Biochemist: A tryptophan on one of the target's helices stands out at this site, with a proline-rich binder loop lying against it. The target is a DUF403 domain-containing protein, and its partner is an 88-residue minibinder.

Target: MILLNSNAEHIFWLGRYITRTQYLCQCFPFQQDELALEYAKAFCLPAFDASSLNELVLNVNQSASFEQQFMFMKNNIHELRGILSAKGYAELGQLIKLASENPGYICDVVSDCCEIFEAEANDVYLFFKLGQLLEQLDRQLRLKQELIETLNDLNIVIQQLKDIGWYELDDVWIDLKHQPSDQNYYVFSQCIQNMFEVKL

Starting binder: MSSSSSSSSEEYVKEVFGPIPGEMFFGPPQQPPSKEEKREILKEMSDEELDELIEEFKEAIKEADNEKFRMILKKKLEFVEKVKEEKQ

The predicted pose of the binder on its target:
Amino acid sequence: MILLNSNAEHIFWLGRYITRTQYLCQCFPFQQDELALEYAKAFCLPAFDASSLNELVLNVNQSASFEQQFMFMKNNIHELRGILSAKGYAELGQLIKLASENPGYICDVVSDCCEIFEAEANDVYLFFKLGQLLEQLDRQLRLKQELIETLNDLNIVIQQLKDIGWYELDDVWIDLKHQPSDQNYYVFSQCIQNMFEVKL
Amino acid sequence: MSSSSSSSSEEYVKEVFGPIPGEMFFGPPQQPPSKEEKREILKEMSDEELDELIEEFKEAIKEADNEKFRMILKKKLEFVEKVKEEKQ
Repeated sequence: MILLNSNAEHIFWLGRYITRTQYLCQCFPFQQDELALEYAKAFCLPAFDASSLNELVLNVNQSASFEQQFMFMKNNIHELRGILSAKGYAELGQLIKLASENPGYICDVVSDCCEIFEAEANDVYLFFKLGQLLEQLDRQLRLKQELIETLNDLNIVIQQLKDIGWYELDDVWIDLKHQPSDQNYYVFSQCIQNMFEVKL
Repeated sequence: MSSSSSSSSEEYVKEVFGPIPGEMFFGPPQQPPSKEEKREILKEMSDEELDELIEEFKEAIKEADNEKFRMILKKKLEFVEKVKEEKQ
């Protein structure tokens, strides 16, 4: 199946938000002030210790909170009716309803959402995976973590996207793979977004 | 609690519309707004803010050493300039 650019964008950003929320779920509650400060600085969040960061991520008025990240996931899922399999969309709908009724389930729900996308059509899976891996790379660059496994996985996804007709990332991907600087990452991420906006 | 949205909105605008200066990362990445929403955001900016944004794009275009990124910046600059003309 050939995805429209707007649908690919929604799938990509869903992969990003799910991956970000999964990491936050693994860290929450933050218990070490120095690690919380490092995280807050890396993501430009107005928090200075574990207590303030935990309050921030539970505050529904903060864009970085669990509830707002979950709302961003819901908005993208709603755009994918008729694009996902009927089974996949129905299962996502049930998971989204559960977490909407009780935010305490958000972390369980996002874990289950990832498995649903592994069963979808190849182009859906590839854009979801691209979003997951780009989010992971963003975090690893900010936190100065190891990149090599993420870059290897991205290389596979980029080649598979190329094989199904999504060519526009080759030049910027080569630059990022060989020199994974903040600038090359930013250029690559901007080229992905432009790819969604240029068709038609 | 409601006042936090103003600071987040300014960082969001900079992340979506700004060039790549020395600070590449802001808050967590956000899905960019629709083209219509981008127009509304730019229309709410003052002429001085728009002129500063335009100069930042021009400087970033001069400094870009990646041709594909330079073309992205040029398209963003053209969009901002078009919205500024529409305000007048």

How do they meet?

Structural biologist: Every structure and binding effect here is computed, not measured. The binder's loop from M24 to P32 runs across target residues R142, Y17 and that tryptophan, W13. Its fourth helix rests near target Y186 and Q190.

Biochemist: Binder K38, in the second helix, forms a salt bridge with target E197. What does K38R do?

Structural biologist: It ranks about level with the start, which remains our working design. Arginine makes the same bridge, so either positive side chain seems to serve.

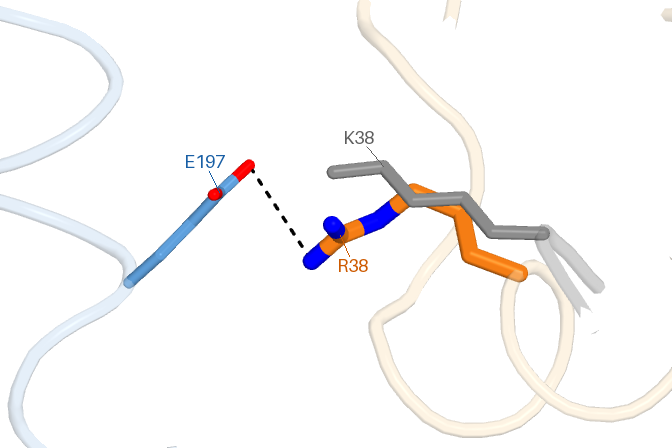
K38R beside target E197, with the old side chain gray, the new one orange and target residues blue. The close-ups each come from a single predicted structure, whose polar contacts are dashed; the discussion ignores those that don't recur across predictions.

Biochemist: And P21A, at a loop proline with no steady hold on the target?

Structural biologist: The prediction hardly moves. Alanine finds no partner either, and we keep proline.

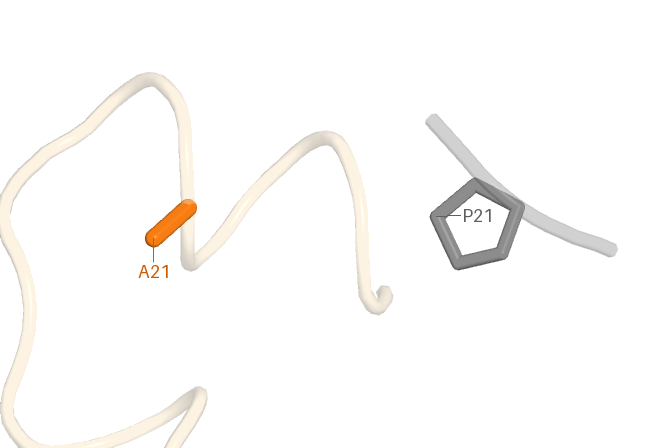
P21A, with the old binder laid onto the new pose and no target residue near enough to draw.

Biochemist: In the fourth helix, K68 hydrogen-bonds to the backbone of target E168 and touches V172 and C191, while I72 meets target Q190, C191 and N194. What about K68R+I72L?

Structural biologist: Essentially a tie, so neither stays. Arginine bridges to target D175 and touches V172 and V187, and leucine lies against Y186, V187 and Q190. The new contacts may simply substitute for the old.

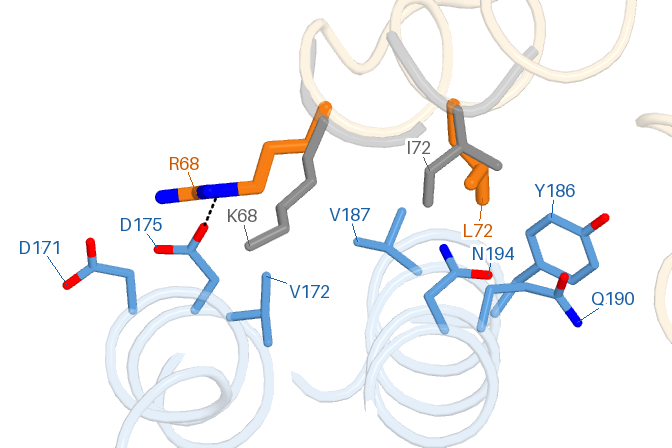
K68R+I72L near target D175, Y186, V187 and Q190, with the old binder overlaid on the new pose.

Biochemist: Loop residue F25 nestles among target D138, L141, R142, D182 and Y185. How does F25R fare?

Structural biologist: It ranks much the same and is set aside. Arginine retains contact with R142 and pairs with D182, a salt bridge that perhaps offsets the lost aromatic packing.

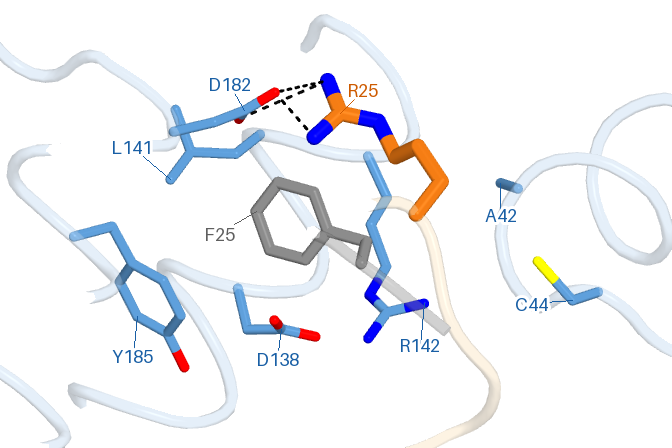
F25R among target D138, L141, R142, D182 and Y185.

Biochemist: What if K68L removes the amine that bonds to the target's E168 backbone?

Structural biologist: That is expected neither to help nor to hurt. Leucine touches only target C191, suggesting that the hydrogen bond contributes little. Lysine stays.

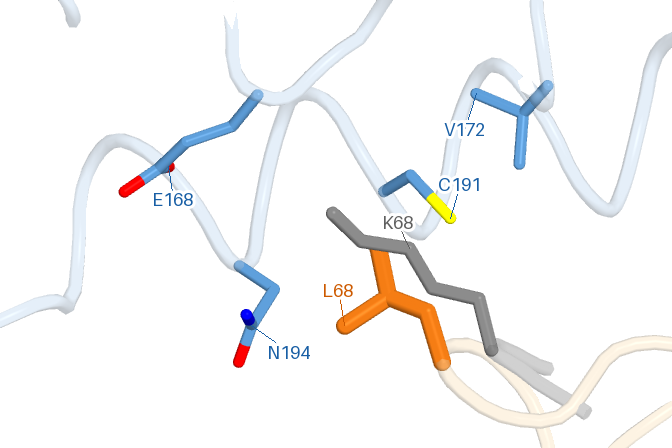
K68L near target E168, V172, C191 and N194.

Biochemist: And I20P+K68L, combining that mutation with one at a loop isoleucine that has no regular target contact?

Structural biologist: This design comes out behind in the prediction and is dropped. Proline just grazes target Y186, and leucine rests on V172. Since K68L alone is neutral, I suspect proline's restricted backbone, by itself or together with the leucine.

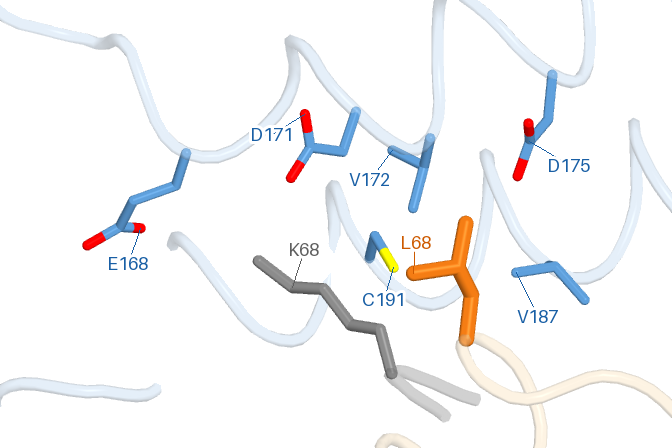
K68L near target E168, V172, D175 and V187.

Biochemist: F69, in the fourth helix, lies across target Y186, V187 and Q190. What happens with F69V?

Structural biologist: It ranks higher and becomes the working design. Valine touches only Y186, but binder I72 now reaches that tyrosine too. A smaller hydrophobic side chain may let the helix settle more comfortably.

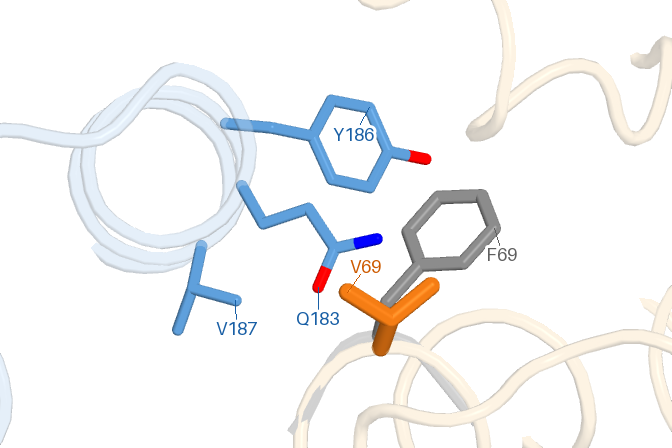
F69V beside target Q183, Y186 and V187, with the old binder overlaid on the new pose.

Biochemist: In this design, binder F26 bonds through its backbone to target R142, and loop residue N66 bonds to target Q183. What about F26I+N66Y?

Structural biologist: There is little difference by the score, so we take neither. Isoleucine preserves the backbone bond, which needs no aromatic ring. Tyrosine hydrogen-bonds to target D175 and leans on V187, apparently an even exchange.

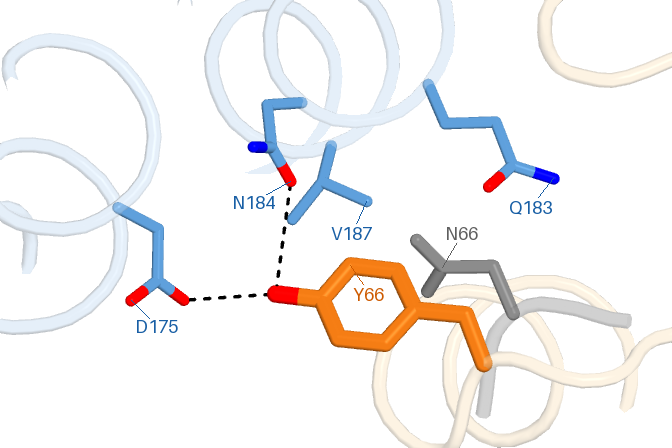
N66Y near target D175, Q183, N184 and V187.

Biochemist: F26L+D65A changes that same phenylalanine, plus a loop aspartate hydrogen-bonded to target Q183. Where does it land?

Structural biologist: It ranks lower and is discarded. Leucine only brushes target F43 and C44, without the R142 bond, and alanine scarcely reaches Q183. Binder Q30 also loses its bond to target Y17. Those missing hydrogen bonds are a plausible cause, though I can't blame either mutation separately.

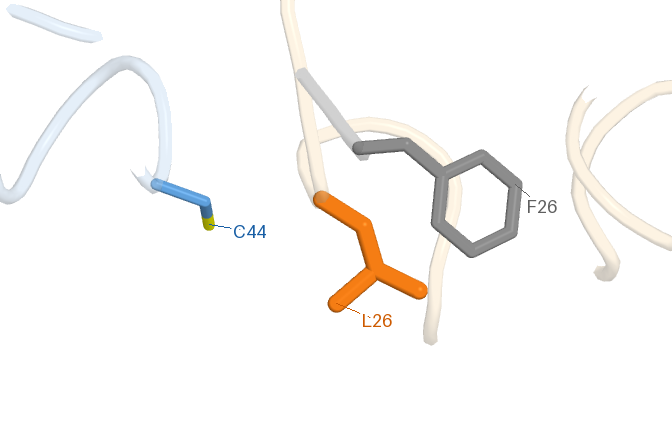
F26L beside target C44.

Biochemist: Loop residue P19 has no consistent partner on the target. Does P19M matter?

Structural biologist: The ranking is nearly unchanged, and proline remains. Methionine makes glancing contact with target Y186, probably too little to count.

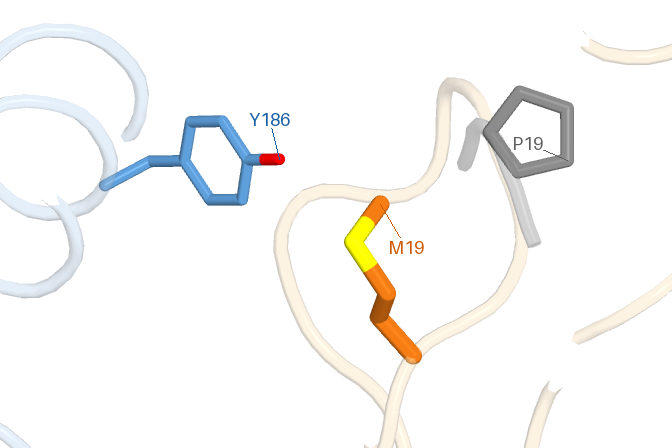
P19M near target Y186, with the old binder overlaid on the new pose.

Biochemist: M24, further along the loop, sits against target D182, Q183 and Y186. How about M24Y?

Structural biologist: It comes out about even and isn't kept. Tyrosine covers the same residues and adds a hydrogen bond to Q183, which may merely replace one with water.

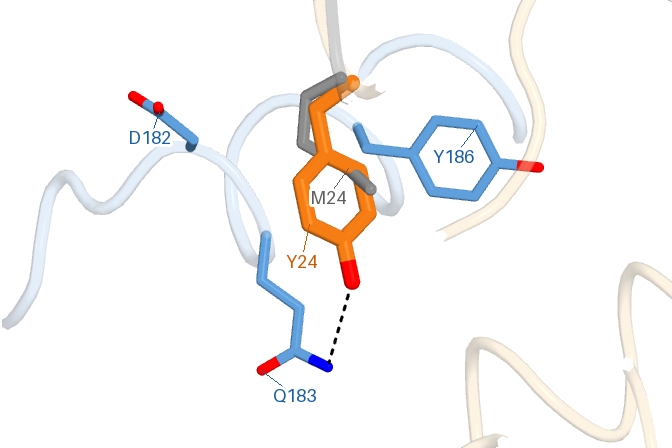
M24Y against target D182, Q183 and Y186.

Biochemist: Binder Q31 lies on target W13 and Y17, bonds to N76, and uses its backbone to bond to Y17. Its neighbor P32 touches target W13 and Q193. What does Q31F+P32Y give?

Structural biologist: A design that is inferior by the score, so we leave it. Phenylalanine meets target Y17 and F72 but loses the N76 bond. Tyrosine contacts target E9, H10 and W13, bonding to E9 and, through its backbone, Y17. The binder shifts, and its M24 and F25 lose some packing. Together, the two rings probably disturb the loop's fit.

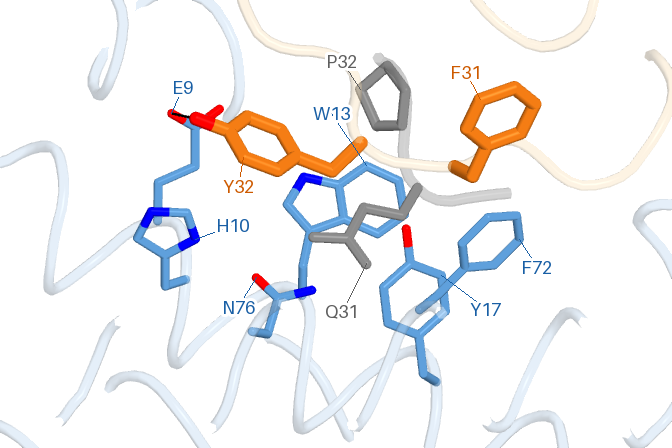
Q31F+P32Y near target E9, W13, Y17, F72 and N76, with the old binder overlaid on the new pose.

Biochemist: K38R+M71K revisits the lysine paired with target E197 and changes a fourth-helix methionine with no stable target contact. What happens?

Structural biologist: The pair comes out ahead in the prediction, and both join F69V in the working design. R38 keeps the bridge, while K71 has no steady partner. The loop, however, rearranges. Binder M24 replaces F25 in the pocket around target L141, and binder E23 touches target Y185 and makes a backbone bond to R142, despite approaching the like-charged D138. K38R alone is neutral in the starting binder, which points to M71K or the combination, but the contacts at the mutated positions don't explain the gain.

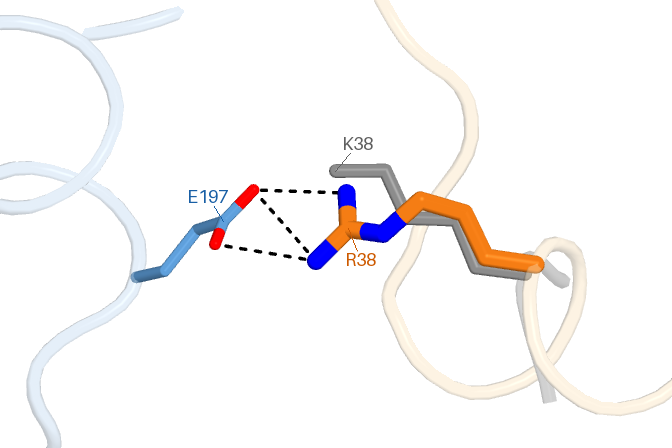
K38R beside target E197.

Biochemist: Loop residue Q30 hydrogen-bonds to target Y17, while E52, in the third helix, makes no lasting target contact. What about Q30I+E52A?

Structural biologist: That is expected to hurt, so neither is adopted. Isoleucine only skims target W13 and Y17, and binder E23 loses its contacts with target Y185 and S189. Losing glutamine's polar tip is the likelier cause, although E52A could contribute.

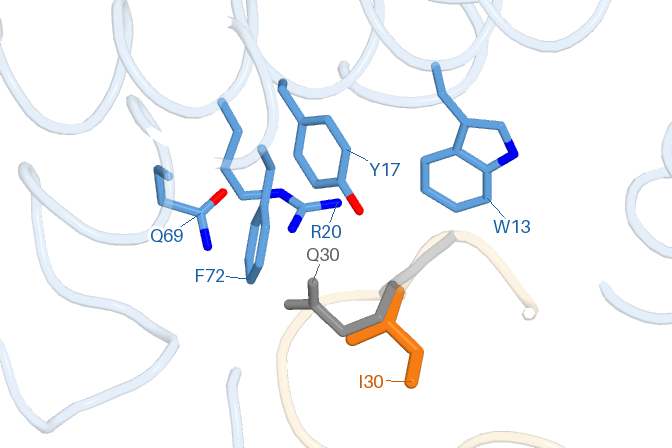
Q30I near target W13, Y17 and R20.

Biochemist: With M24 now among target D138, L141, R142, D182 and Y185, how does M24Y do?

Structural biologist: Here it ranks worse, and methionine stays. Tyrosine sits back against target D182, Q183 and Y186, binder F25 returns toward the pocket, and binder E23 lets go of R142 and Y185. A mutation tolerated in the earlier loop arrangement seems to undo the newer one.

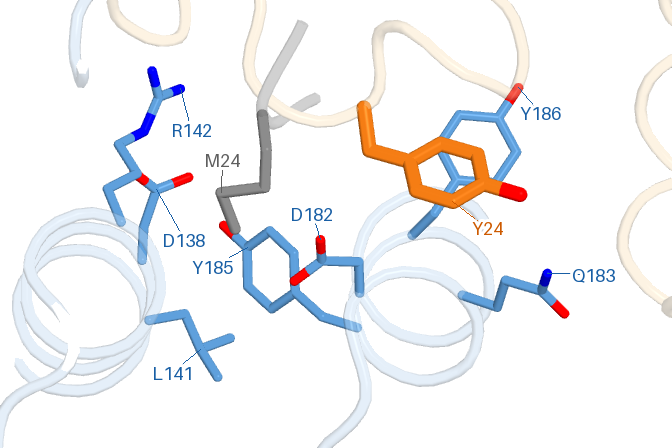
M24Y with target L141, R142, D182, Q183, Y185 and Y186.

Biochemist: And E10K, reversing a charge in the first helix, with no persistent target contact?

Structural biologist: It falls behind in the prediction and is left out. Lysine has no steady partner either, yet binder E23 loses its hold on target R142 and Y185. The effect is presumably indirect; local contacts don't account for it.

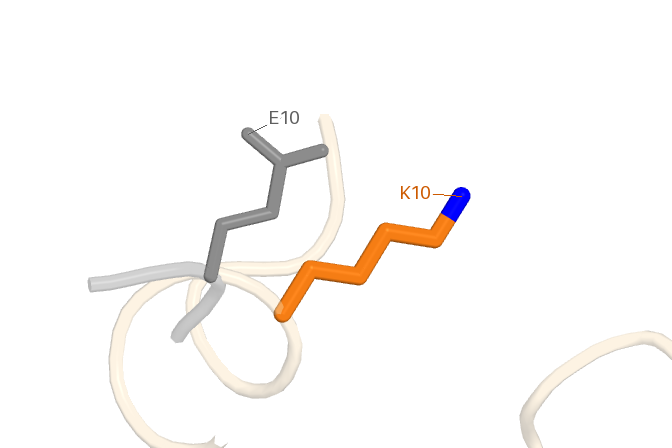
E10K, with no target residue near enough to draw.

Biochemist: Which design is best overall?

Structural biologist: K38R+F69V+M71K, which ranks far better than the start and has a confidently predicted interface.

Its sequence: MSSSSSSSSEEYVKEVFGPIPGEMFFGPPQQPPSKEERREILKEMSDEELDELIEEFKEAIKEADNEKVRKILKKKLEFVEKVKEEKQ

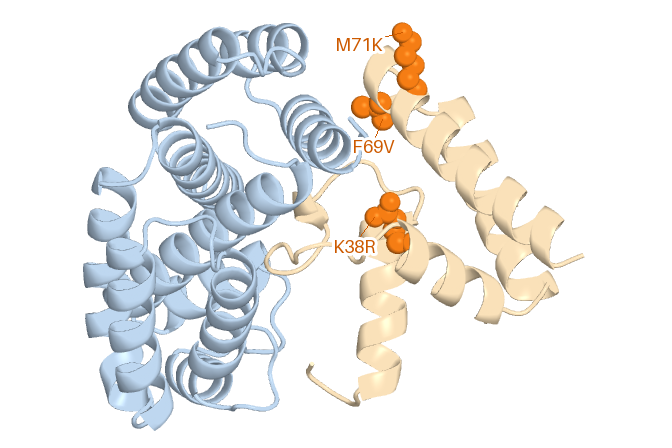
The final complex, with the target pale blue, the binder pale orange and the side chains changed by K38R+F69V+M71K as orange spheres.

Biochemist: So what does this target want from a binder?

Structural biologist: The predictions favor a closely fitted loop. Binder P28 lies on target R20, F43 and L45, and binder P29 and P32 lie on W13. Glutamines at 30 and 31 supply hydrogen bonds to target Y17 and N76, while the backbone at 23, 26 and 27 engages target R142. In this arrangement, flexible methionine at 24 is preferred over tyrosine for the pocket around target L141 and Y185.

On the helices, they favor compact valine over phenylalanine at 69, beside target Y186. The best design also keeps an aliphatic residue at 72, K76 bonding to target Y186 and Q190, and a positive charge at 38 facing target E197, with K71 accompanying R38. Position 68 appears tolerant.

They argue against paired aromatics at 31 and 32, lysine at 10, and combinations that put proline at 20 or sacrifice the loop's hydrogen bonds. An extra contact often brings no predicted gain, so judge each mutation by how the whole loop sits afterward.